# Refining a minibinder against a Mesorhizobium nucleotidyltransferase

Target, a Mesorhizobium nucleotidyltransferase or one domain of it: MTKLPDATDVDVVVEIPPQFEKYADAAMLRLQVLYPACRIARQDGETAVRSSGCLAEDQFRKDVLHFVYREKIYSETLTLRQALVAAVMIR

Starting minibinder: SLEELLKEIISKFDRAMAEYVKKVLEETEEEEEDPEAVEEYIEVLKEMLREQKKKLIKKIQIVYRSSSQ

Folding the sequences together gives this model.
Amino acid sequence: MTKLPDATDVDVVVEIPPQFEKYADAAMLRLQVLYPACRIARQDGETAVRSSGCLAEDQFRKDVLHFVYREKIYSETLTLRQALVAAVMIR
Amino acid sequence: SLEELLKEIISKFDRAMAEYVKKVLEETEEEEEDPEAVEEYIEVLKEMLREQKKKLIKKIQIVYRSSSQ
Repeated sequence: MTKLPDATDVDVVVEIPPQFEKYADAAMLRLQVLYPACRIARQDGETAVRSSGCLAEDQFRKDVLHFVYREKIYSETLTLRQALVAAVMIR
Repeated sequence: SLEELLKEIISKFDRAMAEYVKKVLEETEEEEEDPEAVEEYIEVLKEMLREQKKKLIKKIQIVYRSSSQ
């Protein structure tokens, strides 16, 4: 008897735009903290994040996109933030 | 004084962040087809910059107290 696919899971799939793809792993770590009861994984190592089970699709989609946006912004603004802190410490 | 230092750093931060937001908006409009997605990304950016400003102010206050002890 071949194992059946897990047809009882509710899957929410969020497509991540290509310019944010490299931030997906960091975003998933934050999502796992926020939704500890949900199973969150990259879909096939590609452009999507999947949640099994317990969330409304609209809210999960917003959270995924906001976390990847935040990671990109954090990464891109790091040098400027470091320079401002250094300026304070030099005084 | 601490007040003068905070005023100067806040002014520098606000100016630098306004220029960064303008740059990001111009770059994102070139890359992103959906204007609603551009708006949402810019909203997140502005929110993050406000958060970073609050953290910067707290850090300056801590550093200033440490140097006066």

The site on the target is mostly helical. One stretch presents F20, Y69, I73 and Y74 among the charged R61, K62, R70, K72 and E76. Another presents L80, L84, V85 and V88, flanked by R81 and R91. The 69-residue binder meets this surface with two helices.

All structures and binding outcomes here are predictions, with no experimental measurements behind them. Each candidate is made from, and compared with, the best design so far, called the reference.

## L5P, Y41V and L45F

Binder L5 rests against target R91, Y41 against target F20, Y69 and I73, and L45 against target I73. Mutating all three is predicted to be damaging. The candidate cannot be placed reliably, so any explanation is an inference: proline may disturb the first helix, and valine lacks tyrosine's reach.

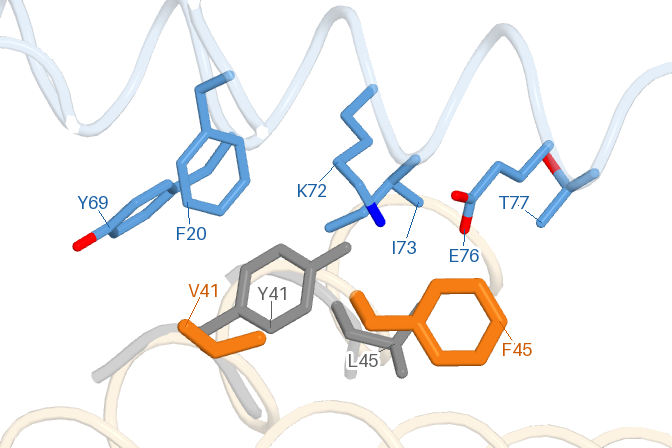
Y41V and L45F overlaid on the reference pose near target F20, Y69 and I73, with old side chains gray, new ones orange and target residues blue. In every panel, a dashed line is a polar contact in that particular model; some don't hold up in repeat predictions, and the text doesn't count them.

## M17L, Y41V and L56R

Y41V now accompanies mutations at M17, which contacts target L80, and L56, which grazes target L84 and V85. The prediction is strongly damaging, and no dependable binding mode emerges. Besides the loss of the aromatic ring, a charge beside hydrophobic target residues is a plausible cost.

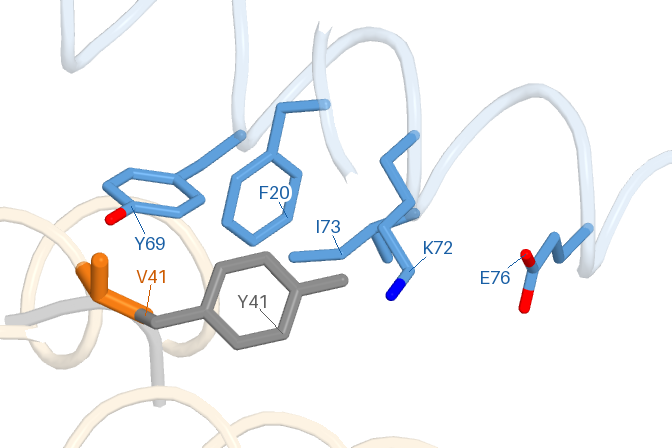
Y41V beside target F20, Y69, K72 and I73.

## V44E, L45E and E51D

In the binder's second helix, V44 meets target H66, Y69 and I73, L45 also meets I73, and E51 forms a salt bridge with target R70. This acidic set is predicted to be severely damaging. Its placement is uncertain, but burying carboxylates against I73 would probably strip them of water with little compensation.

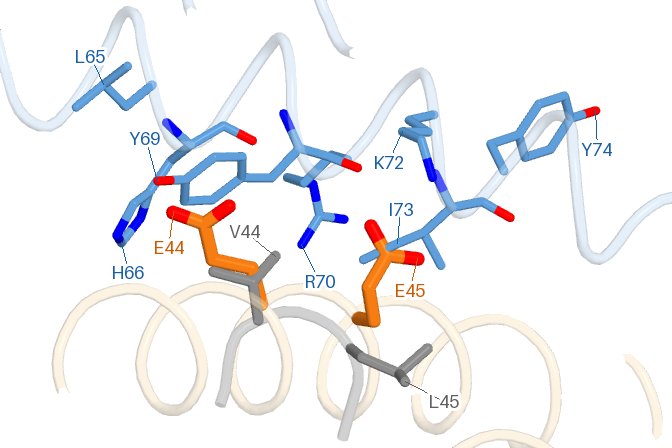
V44E and L45E overlaid on the reference pose near target H66, Y69, R70 and I73.

## L5W, Y41T and Q52A

These mutations replace L5, next to target R91, Y41, on target F20, Y69 and I73, and Q52, against target R81. They are predicted to be tolerated, with no real gain, so the starting design remains the reference.

The binder adopts a different pose, in which W5 and A52 contact target L84 and T41 only brushes I73. The result therefore says little about whether the original pose can spare Y41.

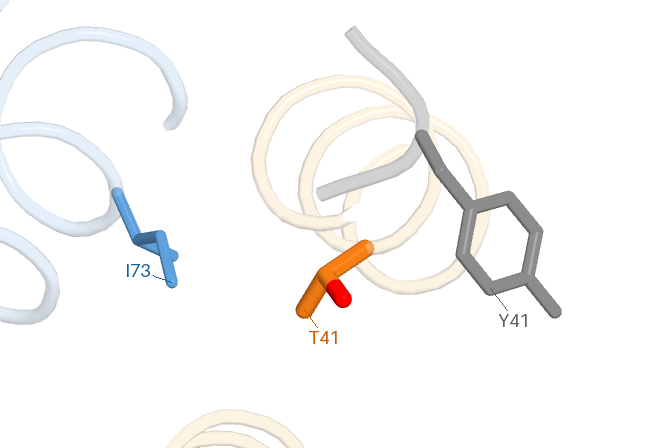
Y41T near target I73, with the old binder overlaid on the new pose.

## A16M, Y41F and M48Q

Binder A16 touches target L80, while Y41 and M48 share target I73, with M48 also reaching R70 and Y74. The combination is predicted to be highly damaging and leaves the pose unresolved. Crowding at position 16, loss of the tyrosine hydroxyl and added polarity at position 48 could each contribute.

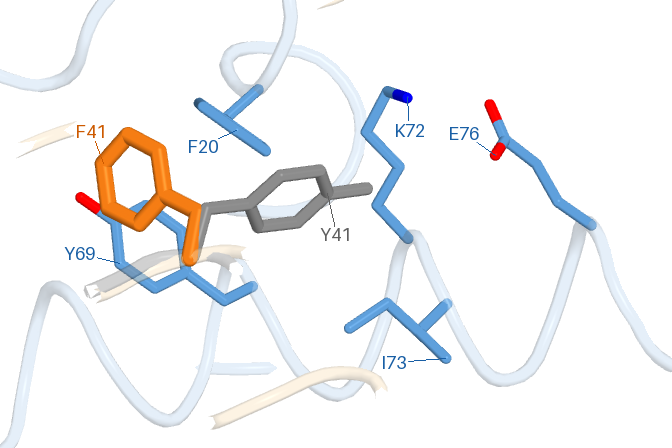
Y41F overlaid on the reference pose near target F20, Y69, K72 and I73.

## I9F, V44K and E51G

Binder I9 lies against target V88, V44 against target H66, Y69 and I73, and E51 pairs with target R70. These replacements are predicted to be damaging. No reliable contacts can be read, but adding a lysine near R70 while removing its acidic partner is likely unfavorable, and glycine tends to weaken helices.

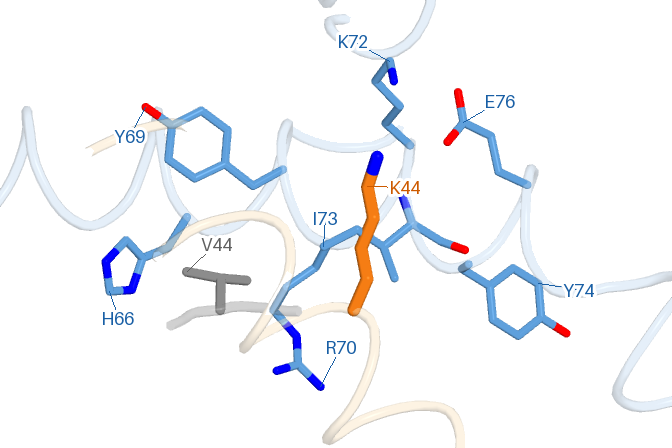
V44K overlaid on the reference pose near target H66, Y69, R70 and I73.

## E32S, V44W and M48L

Binder E32 is a loop residue with no lasting target contact, whereas V44 and M48 together cover target H66, Y69, R70, I73 and Y74. The predicted effect is damaging, with no clear docking arrangement. Tryptophan may be too bulky here, or branched leucine may fit less well than flexible methionine.

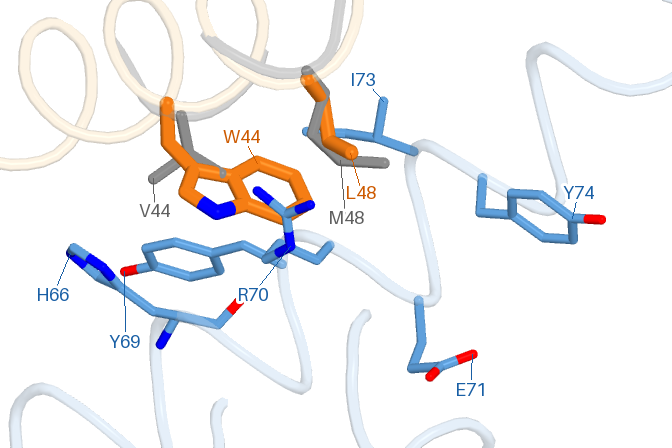
V44W and M48L overlaid on the reference pose near target Y69, R70, I73 and Y74.

## E40L and V44A

Binder E40 and V44, a helical turn apart, both touch target Y69. Mutating the pair is predicted to be damaging. The pose is again uncertain. Alanine may leave a gap over target I73, although its effect cannot be separated from that of E40L.

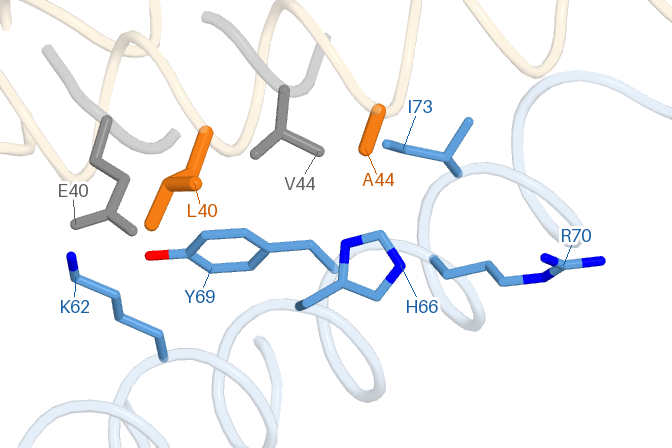
V44A and E40L beside target K62, H66, Y69 and I73.

## A16V, Y41L and M48D

This candidate alters A16, against target L80, and the two large side chains around target I73, Y41 and M48. It is predicted to be strongly damaging, and the binder finds no trustworthy position. A short, charged aspartate seems particularly ill suited to the surface that methionine covers, though the other mutations may share the blame.

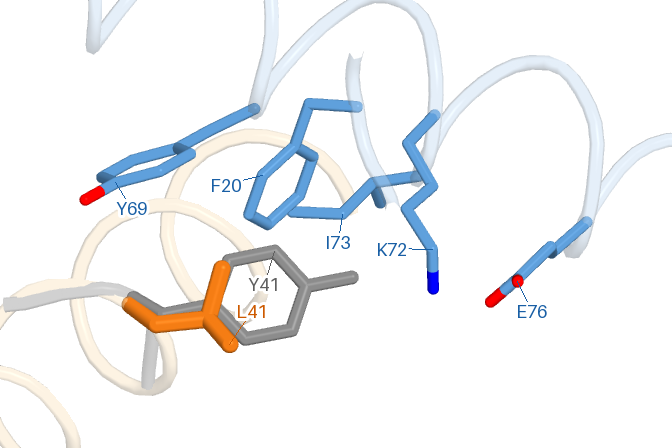
Y41L overlaid on the reference pose near target F20, Y69 and I73.

## Y20H, V44T and Q52E

Binder Y20 hydrogen-bonds to target E76 and touches T77. V44 contacts target H66, Y69 and I73, and Q52 leans on target R81. Together these mutations are predicted to be advantageous, and all three enter the reference.

H20 now contacts target T77 and L80, T44 retains I73, and E52 stays against R81. Threonine preserves valine's size and branching, which may explain why it fits. Glutamate may complement the arginine's charge, although no salt bridge appears. No single mutation can claim the gain.

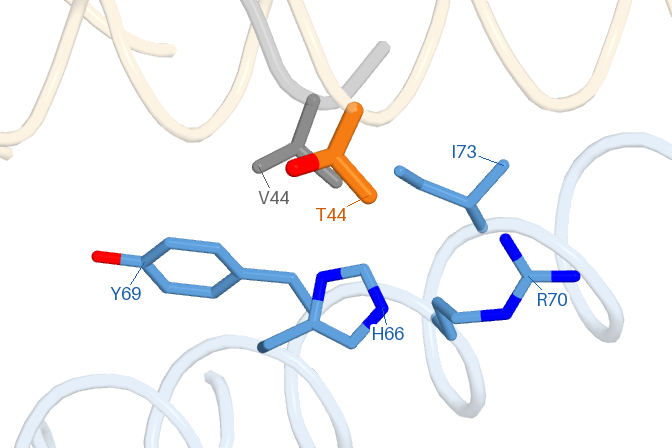
V44T beside target H66, Y69, R70 and I73.

## L5F, E33M and S67M

In the new reference, L5 only skims target R91, while loop residue E33 and S67, near the binder's end, have no persistent partners. This set is predicted to be advantageous and is carried forward.

M33 settles against target Q19 and F20, a plausible source of the gain because it extends the interface. F5 grazes target V88, and M67 makes no regular contact. Elsewhere, binder H20 loses target L80, and binder E27 approaches the like-charged target E76.

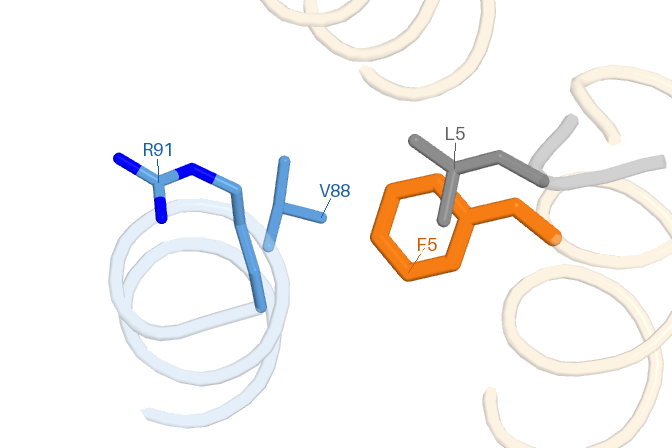
L5F beside target V88 and R91.

## M48Q, M67L and S68N

Of these binder residues, only M48 consistently engages the target, across R70, I73 and Y74. The mutations are predicted to be severely damaging.

Q48 keeps target R70 and I73 and adds a hydrogen bond to the R70 backbone, but loses Y74. L67 and N68 remain unengaged, making M48Q the likeliest cause. A new hydrogen bond does not necessarily repay lost hydrophobic packing.

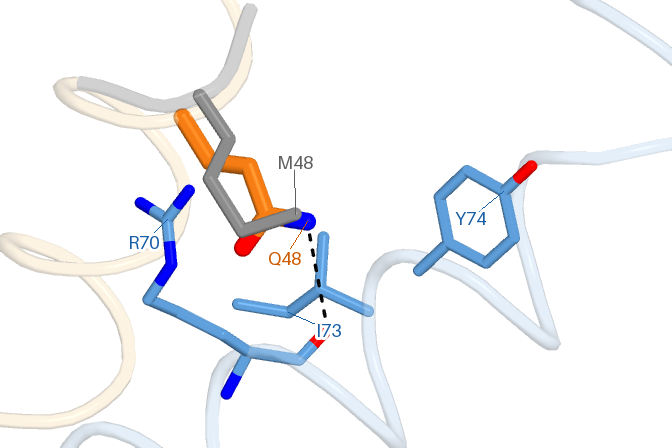
M48Q beside target R70, I73 and Y74.

## E27D, E51D and V63A

Binder E27 sits near target E76, E51 bridges to target R70, and V63 lightly touches target V88 and M89. Shortening all three is predicted to be damaging. None of the replacements holds a target contact. Losing the salt bridge and the light hydrophobic contact probably outweighs any relief from repulsion: aspartate keeps glutamate's charge, but with less reach.

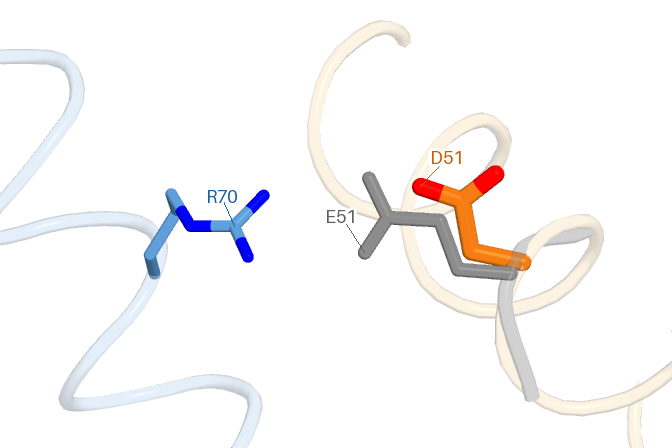
E51D beside target R70.

## A16P, E40L and I60L

Binder A16 contacts target L80, E40 now only brushes target L65 and Y69, and I60 rests on target V88. The predicted outcome is damaging, so the reference stands.

P16 and L60 keep their partners, and L40 contacts target K62, L65 and Y69. Binder E27 gains a salt bridge to target K72, while binder T44 and V63 engage target R70 and V88, respectively. These contacts do not explain the loss. Proline may be responsible, since it cannot donate the backbone hydrogen bond that a helix needs.

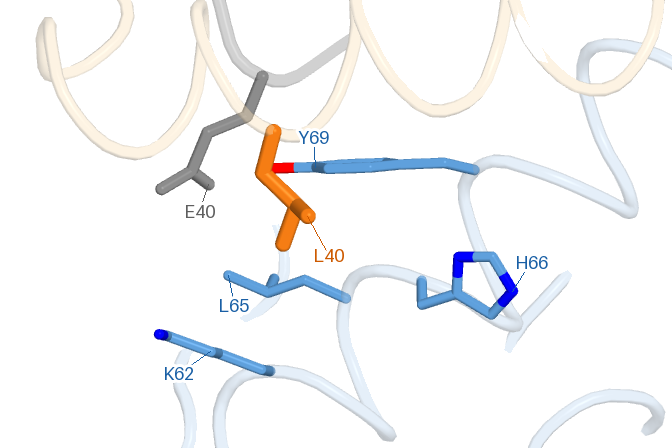
E40L beside target K62, L65, H66 and Y69.

## V21A and E40L

Here the mutation of E40, at the fringe of target L65 and Y69, is paired with one at V21, which has no stable target contact. The pair is predicted to be advantageous and joins the reference.

L40 lies against target K62 and Y69, while A21 stays out of contact. Target K72 gains a salt bridge from binder E27 and a hydrogen bond from binder Y41. Binder T44 trades its contact with target I73 for a hydrogen bond to H66. Leucine plausibly suits the ring of Y69 and the nonpolar stem of K62, which suggests that the earlier E40L candidates suffer from their accompanying mutations. V21A may also help.

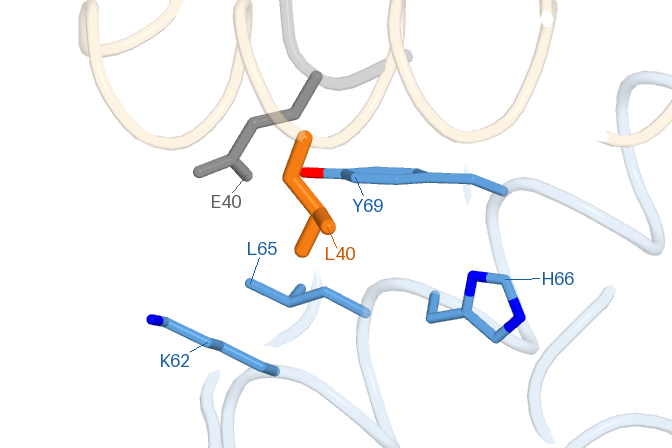
E40L with target K62, L65, H66 and Y69 shown.

## A37E and K59L

Toward opposite ends of the second helix, binder A37 grazes target Y69 and K59 contacts target V85. Changing both is predicted to be advantageous, and the mutations are kept.

E37 forms a salt bridge with target R61 and touches L65, while L59 covers target V85 and V88. Either the charge pairing or the broader hydrophobic contact could account for the improvement.

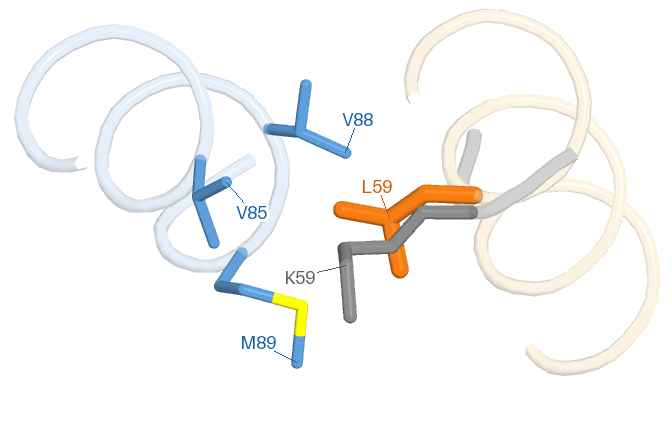
K59L beside target V85, V88 and M89.

## The resulting design

The best design overall: SLEEFLKEIISKFDRAMAEHAKKVLEETEEEEMDPEEVELYIETLKEMLREEKKKLIKLIQIVYRSMSQ

It carries L5F, Y20H, V21A, E33M, A37E, E40L, V44T, Q52E, K59L and S67M. Relative to the start, this set is predicted to be strongly advantageous, and the interface is modelled with confidence.

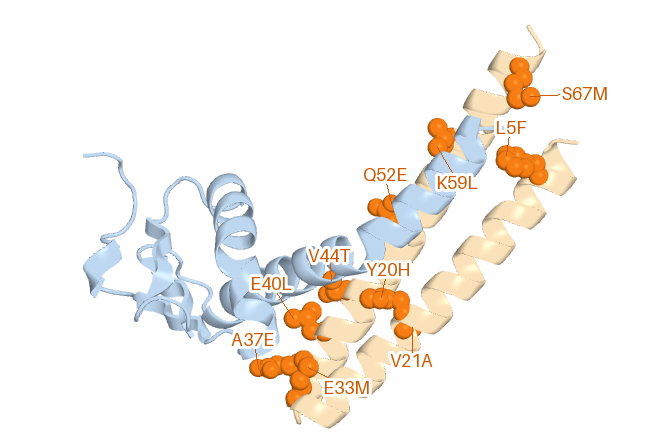
The final complex, with the target pale blue, the binder pale orange and mutated side chains as orange spheres.

## What this target wants from a binder

The predictions favor a largely hydrophobic center over target Y69, I73 and Y74, built from binder Y41, L45 and M48, with a small, branched threonine or valine at position 44. Support is clearest for methionine at 48, although no mutation is tested alone. Binder M33 and L40 extend this surface toward target F20 and L65.

Along target L80, L84, V85 and V88, the favored design presents nonpolar side chains: F5, I9, F13, A16, M17, L56, L59, I60 and V63. Around the center, it pairs glutamates with the target's basic residues, binder E51 with R70, E37 with R61 and E27 with K72.

The predictions argue against charges at binder positions 44, 45, 48 and 56, glutamine at 48, very large or very small residues at 44, a shorter side chain at 51, and proline within the first helix. They also favor keeping Y41, whose only tolerated replacement comes with a different pose.